# Side-chain replacements in a minibinder against an HMA domain-containing protein

The binder covered one helix and a neighbouring strand of its target, an HMA domain-containing protein from Betaproteobacteria, and reached the edge of a second helix. This surface presented a phenylalanine, a methionine and two glutamines amid many acidic side chains. No measurements lie behind this account: every structure and outcome was computed.

Target sequence: MPETIFHIPTMRTQDDADAVMFELQDLPCVNQADVHLAEQTAWISHTAMIAPEDLAAALAEAGYEARVQGA

Starting design, 90 residues: SNGYDPSTVTAINLAEEDGRVKAIIKFKEGNVEIFISEENAAERRRVFRSFKRRLRASKSPAEKARLLRQFKVWLANFAERTLREARARQ

Predicted structure:
Amino acid sequence: MPETIFHIPTMRTQDDADAVMFELQDLPCVNQADVHLAEQTAWISHTAMIAPEDLAAALAEAGYEARVQGA
Amino acid sequence: SNGYDPSTVTAINLAEEDGRVKAIIKFKEGNVEIFISEENAAERRRVFRSFKRRLRASKSPAEKARLLRQFKVWLANFAERTLREARARQ
Repeated sequence: MPETIFHIPTMRTQDDADAVMFELQDLPCVNQADVHLAEQTAWISHTAMIAPEDLAAALAEAGYEARVQGA
Repeated sequence: SNGYDPSTVTAINLAEEDGRVKAIIKFKEGNVEIFISEENAAERRRVFRSFKRRLRASKSPAEKARLLRQFKVWLANFAERTLREARARQ
């Protein structure tokens, strides 16, 4: 099961974390997501049918720049 | 019941199983999975689409925060209602 980890430096408040979680749970092909505000990271379990760049694009549309962190 | 505080709901995902819709409700301490009606599934899809559109159109941090609070209220109410309906079917 593919997993993607993002660093999201503009996610600074609980409101930001909630918005990121909202965007991720609405995406097709996402199985599970967890958002960690203190580390400014998001963990996404997804199928191969959605690429990390597609996940990042969705977050960018919501105003959150996401950079792939190590796997 | 300790993991079922509706105010801690952060996500409601939908999945299909044998032609039925299952809601996966994420609470702070764990997940609950229940089957929901097609009417409730349609409501969840419609509400998420509406909030997604409104959040992307928001022009201020205050407006975004207000929308997210409205969304959390809806999440809590939807989770409570669907769980109550599922228990009534037992």

At the start, the binder's two helices surrounded target Phe22, its first strand ran past target Gln25, and its lysines and arginines paired with the target's acidic residues. Each variant was made from, and compared with, the best design so far, called the working design.

## Lysine 26 to arginine

In predicted binding, the lysine 26 to arginine variant was about unchanged. Lys26, on the binder's second strand, had formed a salt bridge with target Asp34. Arginine retained the charge, but the model was too uncertain to show whether the bridge survived. Lysine stayed.

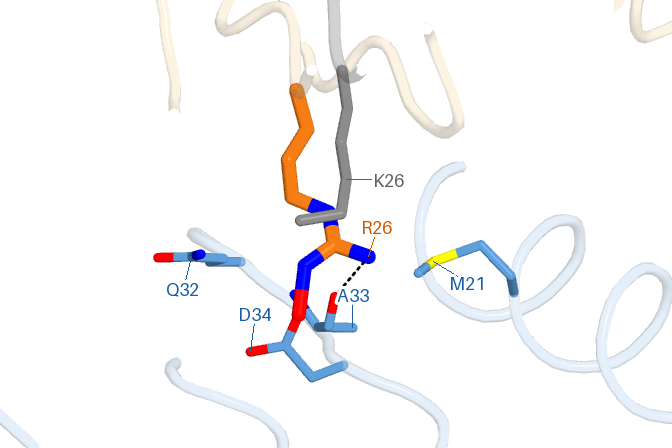
Lysine 26 to arginine, with the old side chain gray, the new one orange, and target Met21, Gln32, Ala33 and Asp34 blue. Dashes in these pictures mark polar contacts in a single prediction; a bond that most other predictions lack is treated as absent in the text.

## Lysine 72 to glutamate

Lysine 72 to glutamate was predicted to reduce affinity. Lys72, on the binder's second helix, had rested against target Asp18 and formed a salt bridge with it. The variant could not be placed reliably, but reversing the charge probably turned attraction into repulsion. It was dropped.

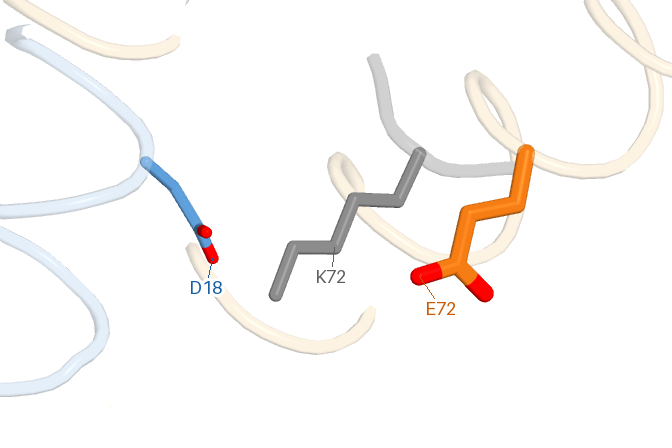
Lysine 72 to glutamate beside target Asp18.

## Threonine 10 to lysine and lysine 26 to tryptophan

Computed against the working design, threonine 10 to lysine with lysine 26 to tryptophan left binding about level. On the binder's first strand, Thr10's backbone hydrogen bond to target Gln25 gave way to a salt bridge from Lys10 to target Asp34. Position 26 lost its own bridge to that aspartate and lay against target Gln32 instead. Gains and losses may have cancelled, and neither replacement was kept.

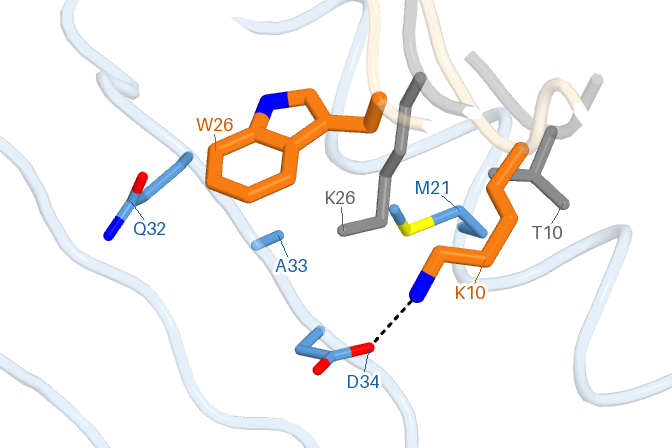
Threonine 10 to lysine and lysine 26 to tryptophan, with target Met21, Gln32, Ala33 and Asp34.

## Leucine 68 to lysine

With leucine 68 to lysine, the binder was expected to bind worse. Leu68, on its second helix, had touched target Ala19. No dependable structure emerged for lysine, though partly burying a charge at a nonpolar contact could be costly even on an acidic surface. Leucine remained.

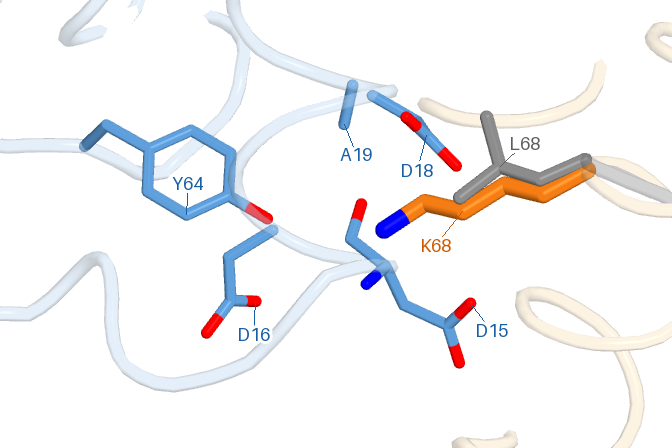
Leucine 68 to lysine, laid onto the earlier design's pose, with target Asp15, Asp16, Asp18, Ala19 and Tyr64.

## Isoleucine 12 to methionine and lysine 26 to glutamine

Modelled binding was greatly improved by isoleucine 12 to methionine with lysine 26 to glutamine. Position 12, on the binder's first strand, kept its backbone hydrogen bond to target Gln25. Position 26 traded the salt bridge with target Asp34 for contact with target Gln32 and a hydrogen bond to the backbone of target Ala33.

Binder Asn13 also settled against target Gln25 and gained hydrogen bonds to the target backbone at Gln25 and Val30. This suggested a closer fit of the binder's sheet, although neither replacement could be credited alone. The variant became the working design.

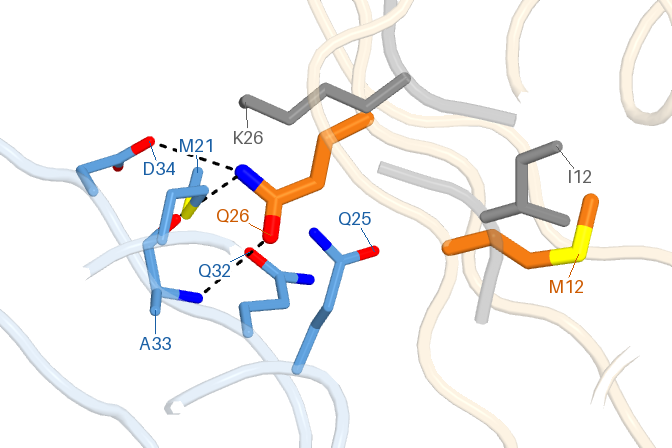
Isoleucine 12 to methionine and lysine 26 to glutamine, with target Met21, Gln25, Gln32, Ala33 and Asp34.

## Leucine 68 to tyrosine

Leucine 68 to tyrosine lowered the computed affinity. In the working design, binder Leu68 contacted target Asp18 and Ala19; tyrosine kept both and also reached target Phe22. The added contact brought no net benefit, perhaps because a rigid ring with a hydroxyl suited the space poorly. Leucine was retained.

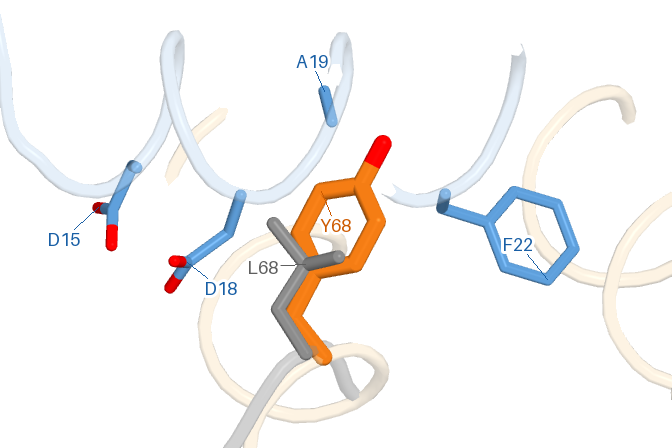
Leucine 68 to tyrosine among target Asp15, Asp18, Ala19 and Phe22.

## Methionine 12 to serine and glutamine 26 to tyrosine

Against the working design, methionine 12 to serine with glutamine 26 to tyrosine was strongly negative for predicted binding. The model left the fate of their contacts with target Gln25, Gln32 and Ala33 unresolved. Serine removed nonpolar bulk, while tyrosine put a large ring in place of a hydrogen-bonding amide. Either could have been responsible, and both were discarded.

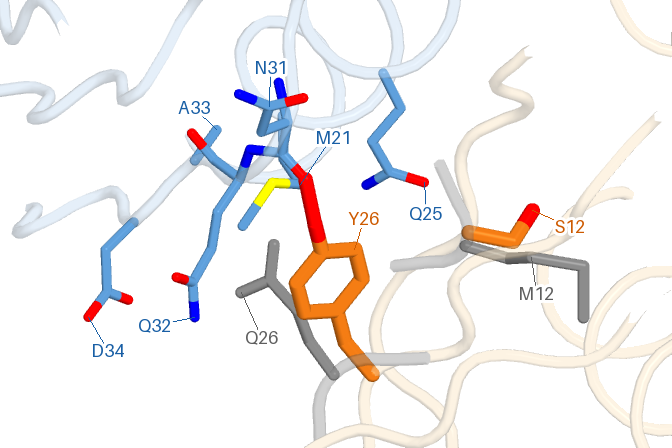
Methionine 12 to serine and glutamine 26 to tyrosine, with target Met21, Gln25 and Asn31 through Asp34.

## Phenylalanine 48 to tyrosine

After phenylalanine 48 to tyrosine, the binder was predicted to bind far worse. Phe48, on its first helix, had nestled against target Phe22, Gln25 and Asp26. Tyrosine's placement was uncertain, but its only addition was a hydroxyl, which may have lacked room or a hydrogen-bonding partner. The working design stood.

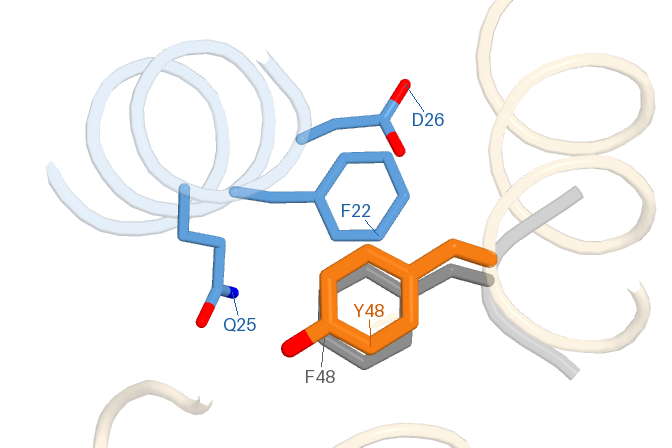
Phenylalanine 48 to tyrosine beside target Phe22, Gln25 and Asp26.

## Leucine 68 to isoleucine

Computed binding was impaired in the leucine 68 to isoleucine variant. Both side chains touched target Asp18 and Ala19, so the contacts did not explain the loss. Isoleucine's branch next to the backbone may have fitted this helical site less well. It was not adopted.

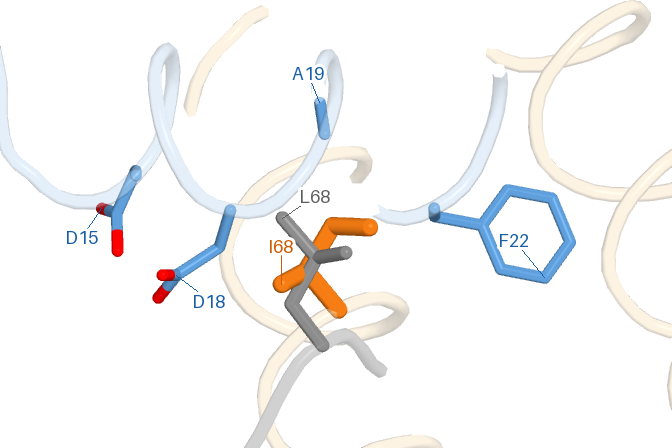
Leucine 68 to isoleucine, with target Asp15, Asp18, Ala19 and Phe22.

## Alanine 11 to asparagine

Alanine 11 to asparagine sharply reduced the modelled affinity. Ala11, on the binder's first strand, had sat against target Gln25. The variant gave no trustworthy arrangement, but a larger, polar side chain plausibly crowded the place where this strand approached the target. Alanine stayed.

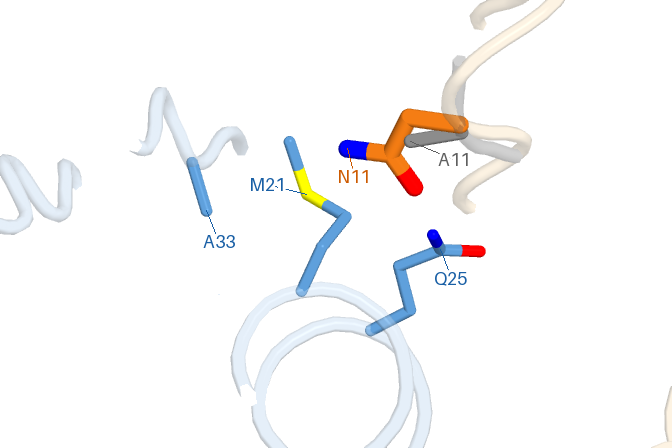
Alanine 11 to asparagine near target Met21, Gln25 and Ala33.

## Leucine 55 to isoleucine

Compared with the working design, leucine 55 to isoleucine came out positive for predicted binding. This position on the binder's first helix touched target Phe22 before and after, while binder Asn13 gained a hydrogen bond to the backbone of target Leu24. A different shape against the ring may have subtly reseated the binder. Ile55 was carried forward.

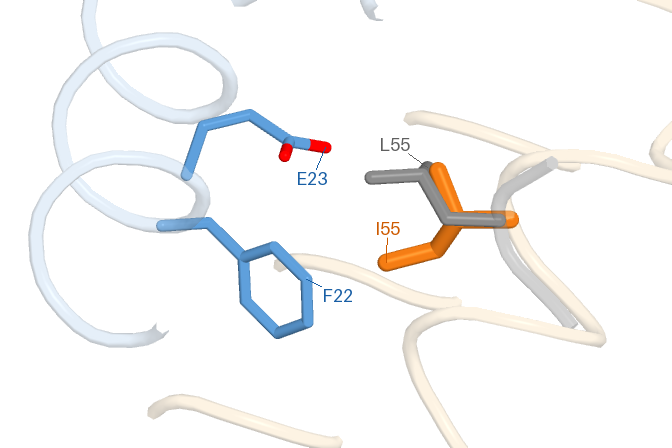
Leucine 55 to isoleucine beside target Phe22 and Glu23.

## Asparagine 13 to serine

As for asparagine 13 to serine, the binder was expected to bind about as well as before. Its Asn13 had hydrogen-bonded to the target backbone at Leu24 and Val30 and leaned on target Gln25 and Val30. Serine kept only the bond to Val30, but binder Arg44 gained a salt bridge with target Asp26, possibly compensating. Asparagine was kept.

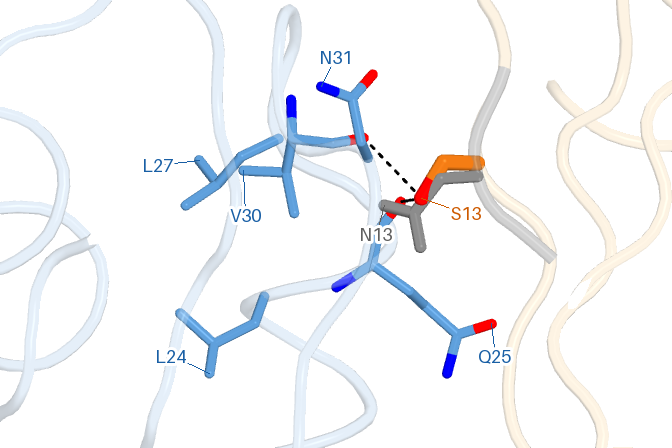
Asparagine 13 to serine, with target Leu24, Gln25, Leu27, Val30 and Asn31.

## Glutamine 26 to asparagine

Modelled binding was essentially unchanged by glutamine 26 to asparagine. The shorter amide still met target Gln32 but lost the hydrogen bond to the backbone of target Ala33, suggesting that this bond was dispensable. The working design retained glutamine.

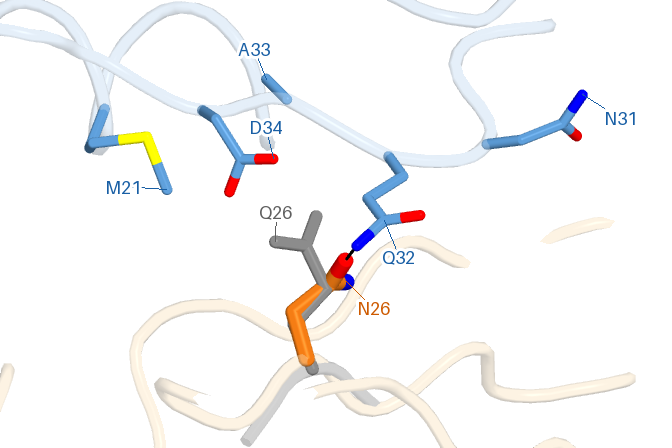
Glutamine 26 to asparagine, with target Met21 and Asn31 through Asp34.

## Alanine 65 to glutamate

Alanine 65 to glutamate was an affinity-reducing change in the predictions. Ala65, on the binder's second helix, had only grazed target Asp15. Glutamate pressed against that aspartate, bringing like charges together, and binder Asn13 lost its bond to the backbone of target Leu24. Repulsion was the likely cause, and the variant was set aside.

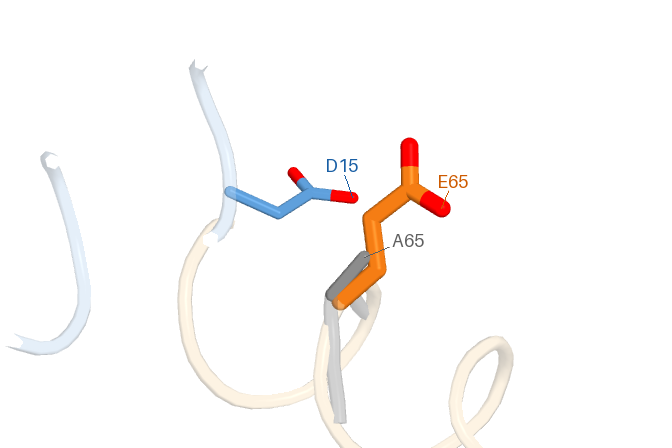
Alanine 65 to glutamate beside target Asp15.

## Methionine 12 to leucine

Computed against the working design, methionine 12 to leucine was unfavorable for binding. The backbone hydrogen bond to target Gln25 persisted, but neighbouring binder Asn13 lost its bond to the backbone of target Leu24. The side chain at position 12 may therefore have mattered indirectly, by positioning the strand. Methionine remained.

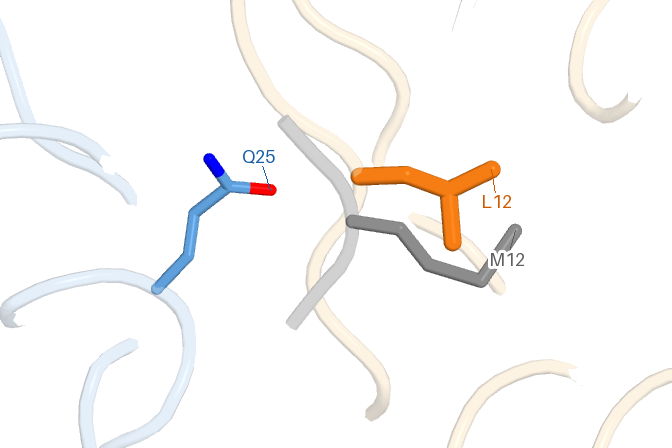
Methionine 12 to leucine beside target Gln25.

## Phenylalanine 48 to methionine

With phenylalanine 48 to methionine, the binder was predicted to bind far better. Methionine met the same target residues, Phe22, Gln25 and Asp26, so the contacts alone did not account for the gain. A slimmer, flexible side chain may have followed that surface more closely than a ring could. This variant became the working design.

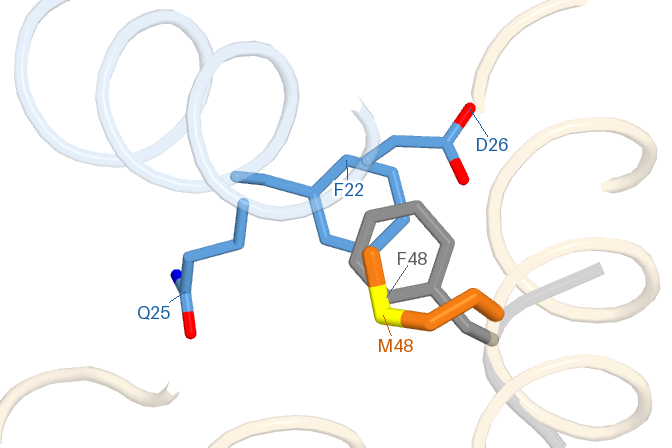
Phenylalanine 48 to methionine, with target Phe22, Gln25 and Asp26.

## Alanine 11 to isoleucine and phenylalanine 51 to isoleucine

Predicted binding was severely impaired by alanine 11 to isoleucine with phenylalanine 51 to isoleucine. Binder Ile11 reached target Leu24 as well as Gln25, and position 51, on the first helix, still touched target Phe22. New contacts formed elsewhere with target Asp26, Gln32 and Asp34, but binder Asn13 no longer rested on target Gln25 and Asn31, and binder Lys64 lost a hydrogen bond to target Tyr64.

Extra bulk at position 11 may have displaced the strand, or losing the ring at position 51 may have loosened the fit around target Phe22. The two effects could not be separated, and neither replacement was kept.

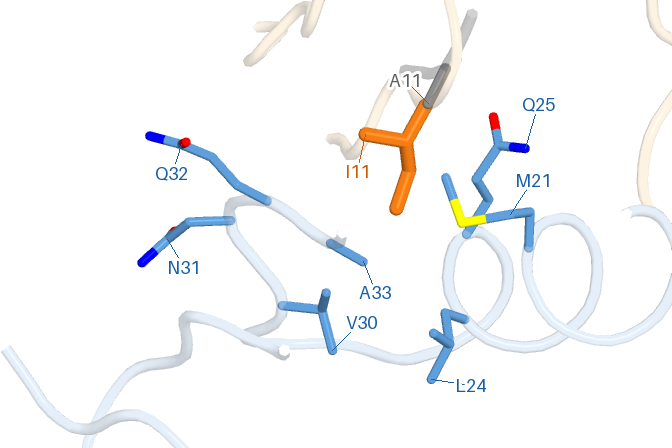
Alanine 11 to isoleucine, with target Met21, Leu24, Gln25 and Val30 through Ala33.

## Glutamine 26 to methionine and methionine 48 to tryptophan

Glutamine 26 to methionine with methionine 48 to tryptophan greatly reduced the computed affinity. Binder Met26 stayed against target Gln32 without the hydrogen bond to target Ala33. Binder Trp48 touched target Phe22 and Asp26 and hydrogen-bonded to the former's backbone, but lost contact with target Gln25.

The salt bridge with target Asp26 passed from binder Lys52 to Arg44. Binder Ala11 and Ile24 gained contacts, while binder Asn13 stopped leaning on target Val30 and binder Lys64 lost its bond to target Tyr64. Tryptophan's bulk plausibly drove this rearrangement, though it was not tested alone. Both replacements were dropped.

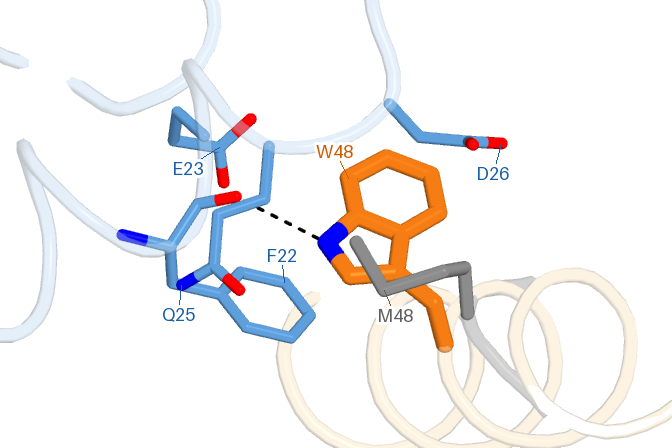
Methionine 48 to tryptophan, with target Phe22, Glu23, Gln25 and Asp26.

## The final design and what the target favored

The best design carried isoleucine 12 to methionine, lysine 26 to glutamine, phenylalanine 48 to methionine and leucine 55 to isoleucine. Its interface was modelled with confidence, and its predicted binding was far better than that of the starting design.

Final sequence: SNGYDPSTVTAMNLAEEDGRVKAIIQFKEGNVEIFISEENAAERRRVMRSFKRRIRASKSPAEKARLLRQFKVWLANFAERTLREARARQ

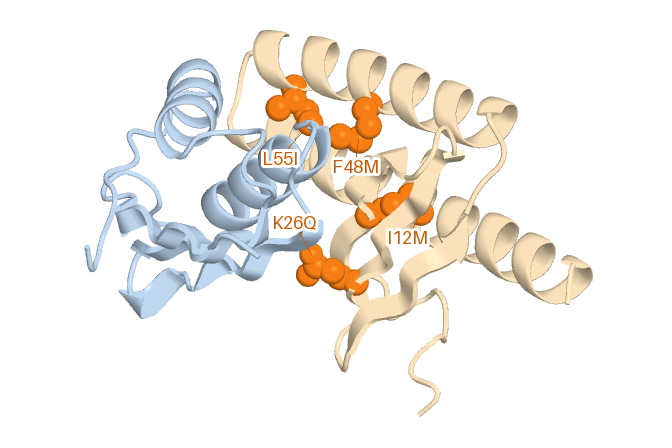
The whole final complex, with the target pale blue, the binder pale orange and the side chains that differ from the start as orange spheres.

The predictions favored a nonpolar cradle for target Phe22, built from binder Met48, Phe51, Ile55, Leu68 and Phe71. Shape preferences were local: methionine outperformed phenylalanine and tyrosine at position 48, isoleucine beat leucine at 55, and leucine beat isoleucine, tyrosine and lysine at 68.

Along the binder's sheet, they favored a small alanine at position 11 against target Gln25, methionine at 12, and an asparagine or serine at 13 able to hydrogen-bond to the target backbone. At position 26, either amide served against target Gln32.

Around the rim, the favored design paired binder Lys52, Arg56 and Lys72 with target Asp26, Glu23 and Asp18, respectively, although only Lys72 was varied. The predictions argued against acidic side chains at binder positions 65 and 72, larger ones at 11, and aromatic rings at 48 and 68.